The target is a BON domain-containing protein from the Rhizobium/Agrobacterium group.

Target sequence: MLGFPAFTGHDEPGRQGHSDAATRASVESALHAAADIEAGEITVSISGSYVILEGFVRRRADVERAIEIAEGVVGRGYVRGRLLRR

Starting nanobody, numbered sequentially along the chain rather than by an antibody scheme: QVQLQESGGGLVQAGGSLRLSCAASGTISGISTAGWYRQAPGKEREFVATITSSGRTSYADSVKGRFTISRDNAKNTVYLQMNSLKPEDTAVYYCAVIDVNTEYTVDDNDYWGQGTQVTVSS

Predicted structure:
């Protein structure tokens, strides 16, 4: 690859336009694989260096859990949760 | 400080319509996820509708096809169009929003209005 390591999902998200779609897909996959949260109402997007989680979850603890899962993909501090609770 | 002002509630006959508005003001940069909730006397608050910054919507089953959430980003305002109202829609309706500049999300980062009463007479 022509120096584009950002496709790994653990590099800085959103630094290269082509890696945004891969990053979003990796986060979506991780969220949907988690048995302890309901991910169907979470929308994942990229804004600058951050992964943004929007939508809603059932409980406050699910907000924290969704952020932890996404941080496992993109790195600590690179996730912003903007989730309402049912 | 972010302030939310709900408006548009009132008394309406069954089958009628109301449009609720929720205007955000103060130190808000913009609305990310927003939603409407309601609480009837003696019942728990329940989810009604949400809308994301991209416009993705979701609705409680009890209101699908009758209620439409929408937003006007230029006015920092969220709306709930309520059609075909039923007596069971009677409740205090609350708006909740999240600021687009929310940096950390493990603490409460949503803002809530004080509510607007909707009463649907049969």
């Amino acid at each position: 690859m022509l120096g584009f390591p950002a496709f790994t999902g653990h590099d800085e998200p959103g630094r290269q336009g082509h890696s945004d779609a891969a990053t979003r897909a990796s986060v979506e996959s991780a969220l949907h694989a988690a048995a302890d949260i309901e991910a169907g109402e979470i929308t994942v997007s990229i804004s600058g260096s951050y992964v943004i989680l929007e939508g809603f979850v059932r409980r406050r603890a699910d907000v924290e859990r969704a952020i932890e899962i996404a941080e496992g993909v993109v790195g600590r501090g690179y996730v912003r949760g903007r989730l309402l609770r049912r | 400080q972010v302030q939310l002002q709900e408006s548009g509630g009132g008394l309406v006959q069954a089958g009628g319509s109301l449009r609720l508005s929720c205007a955000a003001s103060g130190t808000i940069s913009g609305i990310s996820t927003a939603g409407w909730y309601r609480q009837a006397p003696g019942k728990e608050r329940e989810f009604v509708a949400t809308i994301t910054s991209s416009g993705r919507t979701s609705y409680a089953d009890s209101v699908k096809g009758r209620f439409t959430i929408s937003r006007d980003n230029a006015k920092n305002t969220v709306y709930l169009q309520m059609n075909s109202l039923k007596p069971e829609d009677t409740a205090v309706y609350y708006c909740a929003v999240i600021d687009v500049n929310t940096e950390y999300t493990v603490d409460d980062n949503d803002y809530w209005g004080q509510g607007t009463q909707v009463t649907v007479s049969s």

All structures and outcomes here are computed, not measured, with each effect judged by comparing predicted interfaces.

The first design changes the binder's Thr33 to Tyr, Ser53 to Arg and Asp107 to Glu, and comes out far behind the starting nanobody, our initial baseline, in the prediction. Thr33 in CDR1 hydrogen-bonds to the backbone of target Gly55 and Arg82, Ser53 in CDR2 hydrogen-bonds to target Glu54, and Asp107 in CDR3 only grazes target Arg60. Larger side chains may crowd these sites, but the variant cannot be placed reliably, so the cause stays open.

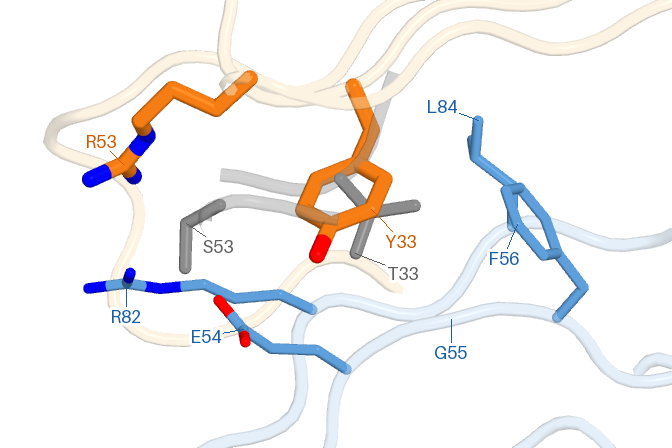
Thr33 to Tyr and Ser53 to Arg near target Glu54, Gly55 and Arg82, with old side chains gray, new ones orange and target residues blue. Each close-up shows one of several predicted models, with close polar atoms joined by dashes; the text goes by what most predictions agree on, which may be fewer bonds.

Changing Gly35 to Thr in CDR1 is expected to reduce affinity greatly. The glycine lies just within reach of target Leu84, and the variant has no dependable binding mode. There may be little room here for a branched side chain.

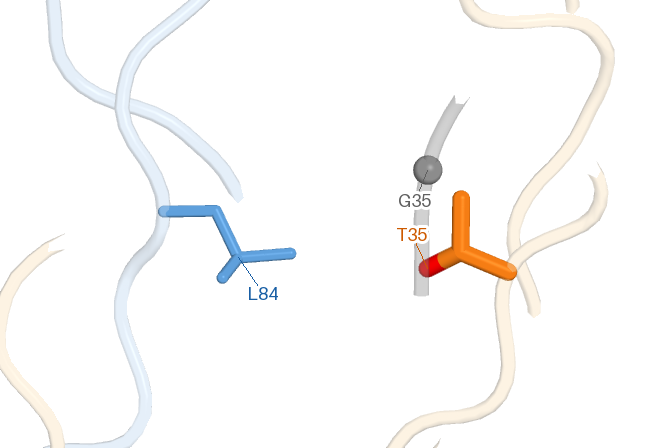
Gly35 to Thr beside target Leu84.

With Thr33 to Tyr, Val100 to Ala and Thr105 to Asp, the prediction falls far behind. In the baseline, the CDR3 residues Val100 and Thr105 hydrogen-bond with target Arg82 and Gly81 respectively. No trustworthy complex emerges. Tyr33 recurs from the first design, which makes it a suspect without isolating it.

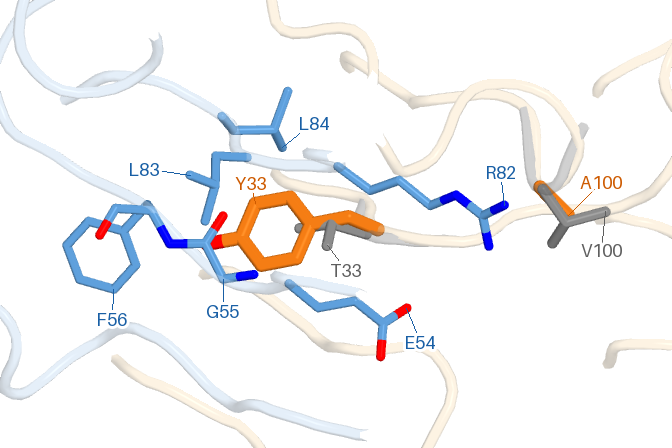
Thr33 to Tyr and Val100 to Ala, laid onto the earlier design's pose, near target Gly55, Arg82 and Leu84.

Asn101 to Ser with Glu103 to Arg, both in CDR3, leaves the predicted affinity about the same. Asn101 only brushes target Arg82, and serine makes no lasting contact. Residue 103 rests against target Arg80 in either form, although arginine brings like charges together. The baseline stays.

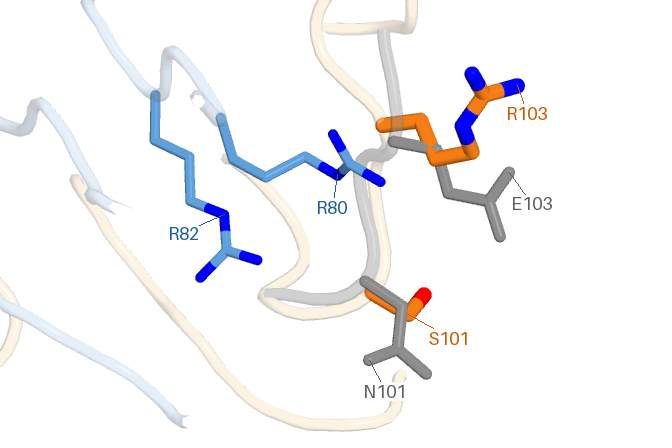
Glu103 to Arg and Asn101 to Ser near target Arg80 and Arg82.

Glu103 to Arg alone also comes out level with the baseline. It again lies against target Arg80, while the binder's Asp108 loses its salt bridge to target Arg85. Glu103 makes no salt bridge with Arg80 to begin with, which may be why reversing its charge matters little. Comparing the last two designs suggests that Ser101 is close to neutral too.

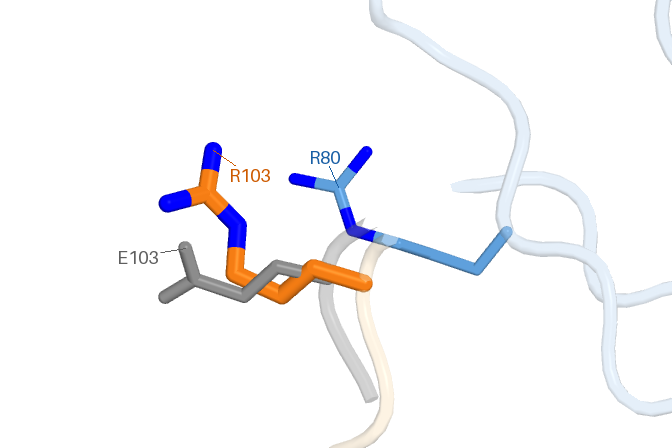
Glu103 to Arg beside target Arg80.

A design with Thr33 to Gly, Ser54 to Thr and Asp108 to Glu is expected to reduce affinity sharply. Glycine lacks the hydroxyl and methyl groups with which Thr33 meets target Gly55, Arg82 and Leu84. Ser54 in CDR2 only skims target Glu54, but Asp108 in CDR3 forms salt bridges with target Arg60 and Arg85 that a longer side chain could disturb. The variant's placement is too uncertain to separate these effects.

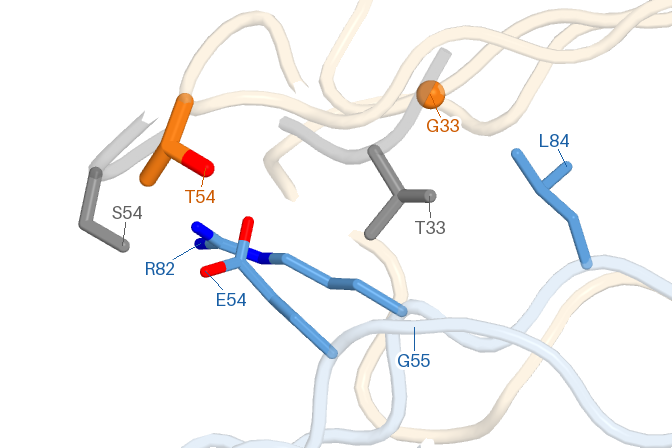
Thr33 to Gly and Ser54 to Thr near target Glu54, Gly55, Arg82 and Leu84.

Ser32 to Asp, Ser53 to Gln and Thr105 to Ile together come out far behind in the prediction. In CDR1, Asp32 gains a salt bridge to target Arg82 but replaces a hydrogen bond to target Glu54 with a close approach of like charges. Gln53 holds Glu54 only through its backbone, and Ile105 leaves target Gly81 for Glu64 and Ile67 on the helix. The binder's Arg56 also loses hydrogen bonds to target Gly40 and Thr43. Disrupted polar contacts around Glu54 are a plausible cost.

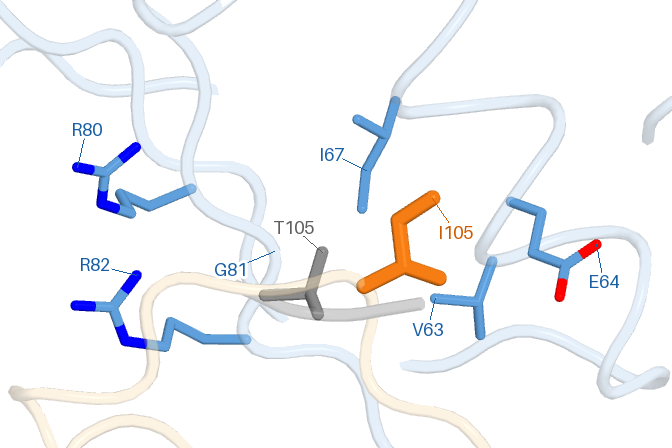
Thr105 to Ile among target Glu64, Ile67 and Gly81.

Thr50 to Tyr with Asn101 to Ser comes out far ahead in the prediction. Thr50 in CDR2 touches only target Phe56. Tyrosine keeps that contact, extends across target Gly55 and Glu41, and hydrogen-bonds to the side chain and backbone of Glu41. A ring tipped with a hydroxyl suits this pairing of aromatic and acidic neighbors. Because Ser101 makes no lasting contact and appeared neutral earlier, tyrosine is the likely source of the gain. Both edits enter the baseline.

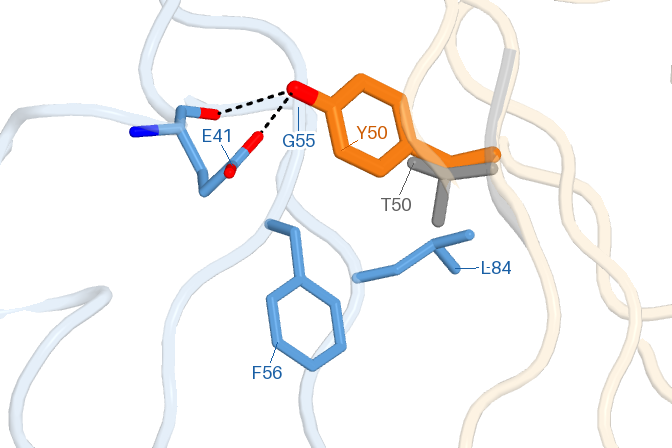
Thr50 to Tyr beside target Glu41, Gly55 and Phe56.

On this new baseline, Ile98 to His in CDR3 is expected to reduce affinity. Both side chains lie along target Arg82, Leu83 and Leu84. Histidine adds a hydrogen bond to the Leu83 backbone, and the binder's Asp99 gains a backbone bond to Arg82, so the contacts do not explain the loss. Ile98 stays.

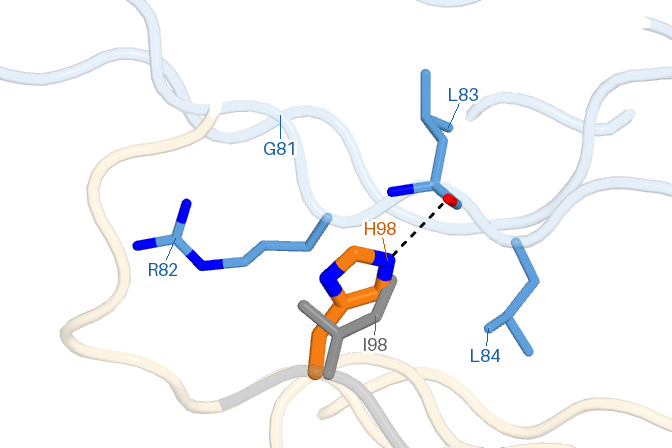
Ile98 to His along target Arg82, Leu83 and Leu84.

Thr52 to Ile in CDR2 is expected to enhance affinity. Threonine leans on target Glu54 without hydrogen-bonding to it, while isoleucine keeps that contact and also reaches target Thr43. The larger nonpolar side chain probably covers these strand residues better at no cost in hydrogen bonds. Ile52 joins the baseline.

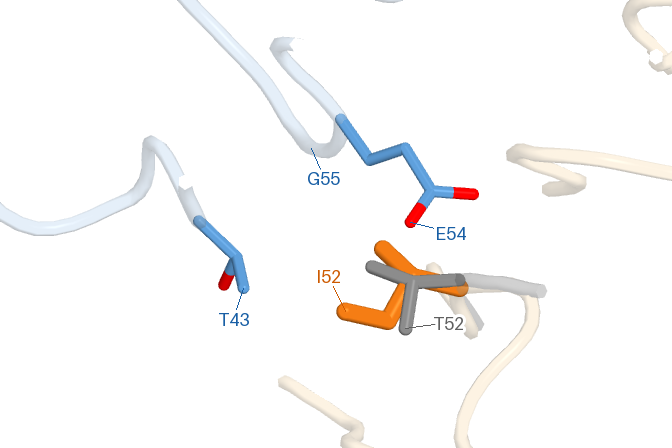
Thr52 to Ile beside target Thr43 and Glu54.

Combining Ser32 to Tyr, Asp99 to Tyr and Tyr104 to Met puts the design behind in the prediction. Tyr32 reaches the target's Ile52 but gives up serine's hydrogen bond to target Glu54. In CDR3, Tyr99 loses a marginal contact with target Arg82, while Met104 newly meets the target's Tyr50 and Arg80. The added contacts bring no net benefit, perhaps because of the lost bond to Glu54 or the shifted CDR3 backbone bonds.

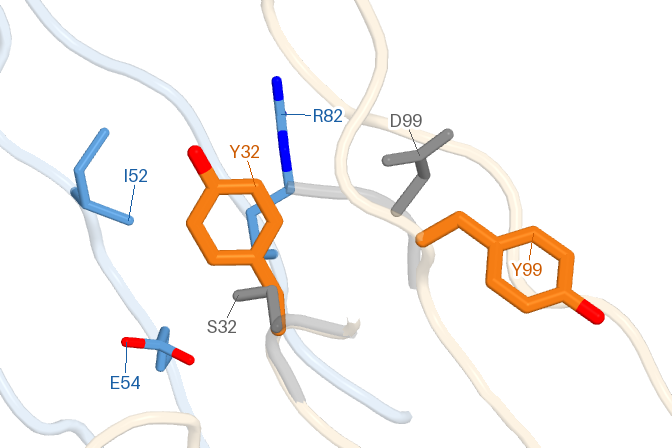
Ser32 to Tyr and Asp99 to Tyr near target Ile52, Glu54 and Arg82.

A large drop in affinity is predicted for Ser32 to Glu with Arg56 to Gln. Like aspartate before it, Glu32 pairs with target Arg82 but sits close to the negative charge of target Glu54. In CDR2, Gln56 loses arginine's hydrogen bond to target Thr43, and the binder's Thr33 lets go of the target Gly55 backbone. Either edit could be responsible.

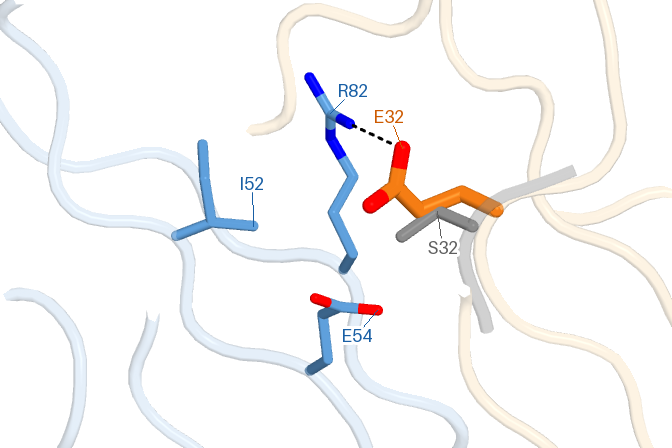
Ser32 to Glu near target Glu54 and Arg82.

Tyr50 to Arg with Ser101 to Thr comes out far behind in the prediction. Arginine might seem a natural partner for target Glu41, yet it forms no salt bridge and touches only target Phe56. Residue 101 remains marginal beside target Arg82. The lost tyrosine contacts with Glu41 and Gly55 are the likelier explanation.

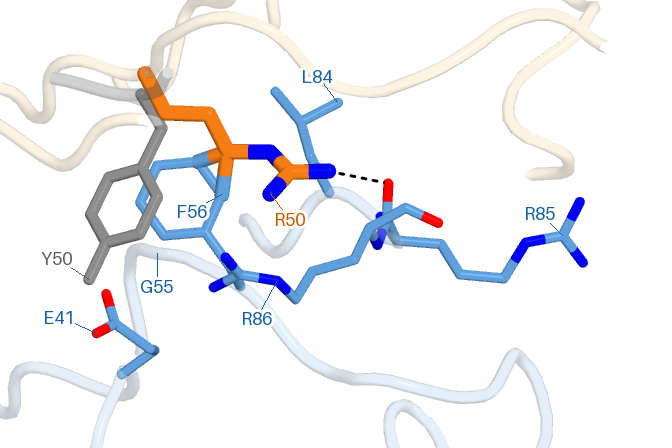
Tyr50 to Arg near target Glu41, Gly55 and Phe56.

Reverting Tyr50 to Thr and Ile52 to Thr, along with Asp107 to Gly, is expected to reduce affinity greatly. The threonines give up the contacts with target Glu41, Gly55 and Thr43. Glycine also removes the salt bridge that Asp107 makes with target Arg60 in the current baseline, so all three edits may contribute.

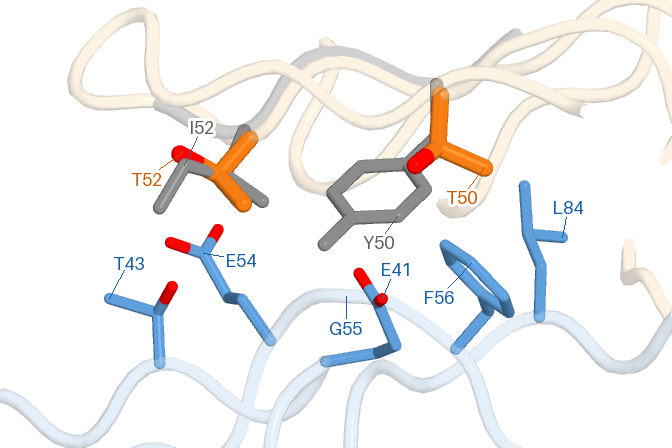
Tyr50 to Thr and Ile52 to Thr near target Glu41, Thr43, Glu54 and Phe56.

The prediction also places Ile52 to Ala, Ser58 to Gly and Asp107 to His far behind. Alanine no longer reaches target Thr43 and scarcely meets target Glu54. Gly58 in CDR2 loses serine's hydrogen bond to target Glu41, and His107 loses the salt bridge to target Arg60. The unedited Tyr50 and Ser53 each lose a hydrogen bond as well, suggesting that CDR2 loosens as a whole.

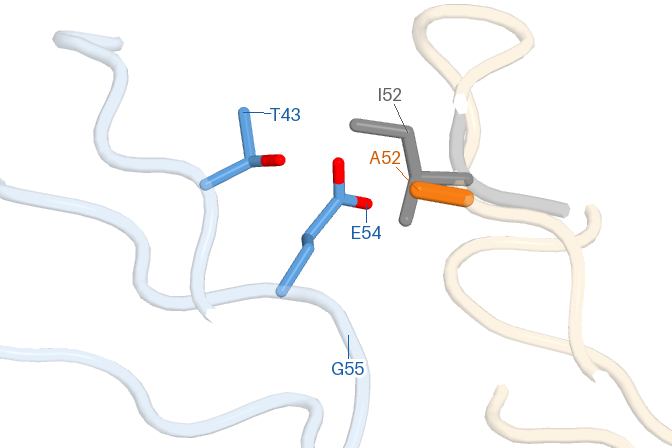
Ile52 to Ala near target Thr43 and Glu54.

Ile98 to His, Thr105 to Glu and Asp110 to Pro, all in CDR3, together come out ahead in the prediction. His98 again hydrogen-bonds to the target Leu83 backbone, though it no longer touches target Leu84. Pro110 settles against that leucine, offering a nonpolar ring where aspartate made only glancing contact. Thr105 has no lasting partner in the baseline, whereas Glu105 forms a salt bridge with target Arg80. Since His98 alone was unfavorable, the gain probably comes from the other edits or from the combination. All three enter the baseline.

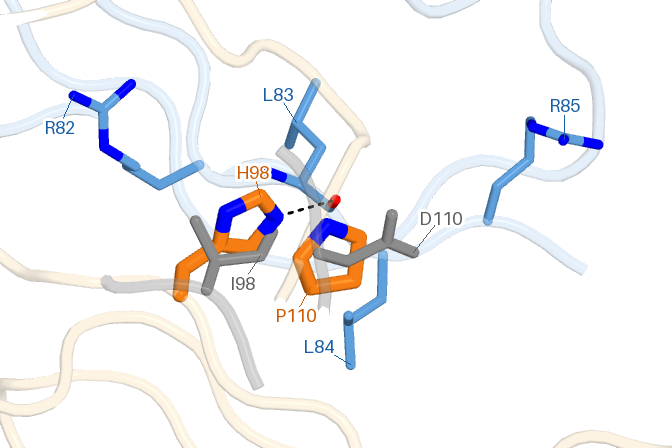
Ile98 to His and Asp110 to Pro along target Arg82, Leu83, Leu84 and Arg85.

Tyr50 to Thr with Pro110 to Ala is expected to reduce affinity substantially, falling far behind the baseline. Threonine again keeps only target Phe56, and alanine hardly reaches target Leu84. The salt bridges from the binder's Arg56 to target Glu41 and from its Glu105 to target Arg80 also disappear. The edits are not separated, but the result fits the other replacements of Tyr50.

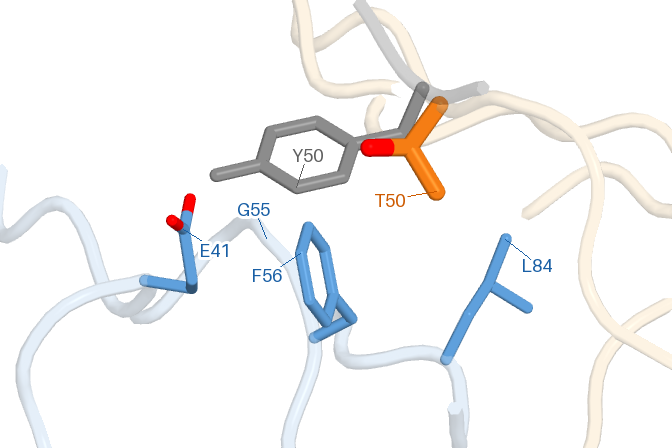
Tyr50 to Thr near target Glu41, Gly55 and Phe56.

The best design therefore carries Thr50 to Tyr, Thr52 to Ile, Ile98 to His, Asn101 to Ser, Thr105 to Glu and Asp110 to Pro. It comes out far ahead of the starting nanobody, with a confidently predicted interface.

Final sequence: QVQLQESGGGLVQAGGSLRLSCAASGTISGISTAGWYRQAPGKEREFVAYIISSGRTSYADSVKGRFTISRDNAKNTVYLQMNSLKPEDTAVYYCAVHDVSTEYEVDDNPYWGQGTQVTVSS

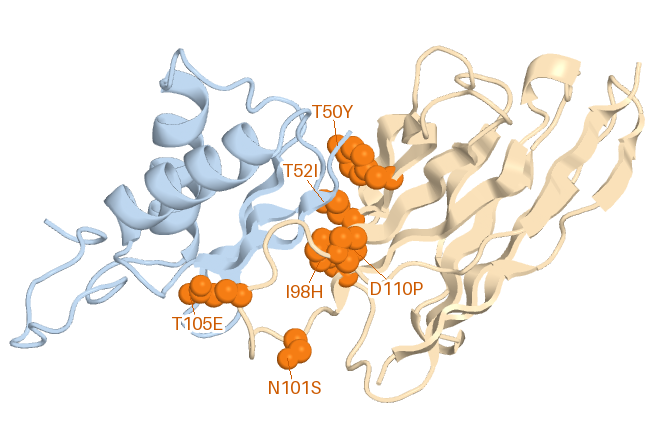
The whole final complex, with the target pale blue, the binder pale orange and side chains that differ from the start as orange spheres.

Against this target, the predictions favor a binder that covers two neighboring regions. The first comprises target Glu41, Thr43 and Glu54 to Phe56. It is best served by tyrosine at binder position 50 and a sizeable nonpolar residue such as isoleucine at 52. Around them, Ser32 and Ser53 hydrogen-bond to Glu54, Thr33 bonds to the target backbone, and Arg56 and Ser58 engage Glu41.

The second region runs from target Arg80 to Arg85, where CDR3 makes backbone hydrogen bonds. Here the predictions favor acidic side chains at binder positions 105 and 108, facing Arg80 and Arg85, and proline at 110 against Leu84. His98 is supported only alongside Glu105 and Pro110, while positions 101 and 103 appear tolerant of the edits tested alone or together.

The predictions argue against adding bulk at binder position 35. Less directly, because other edits came with them, they also disfavor replacing Thr33 or Tyr50, shrinking Ile52, removing the acid at 107, and placing an acid at 32 beside target Glu54.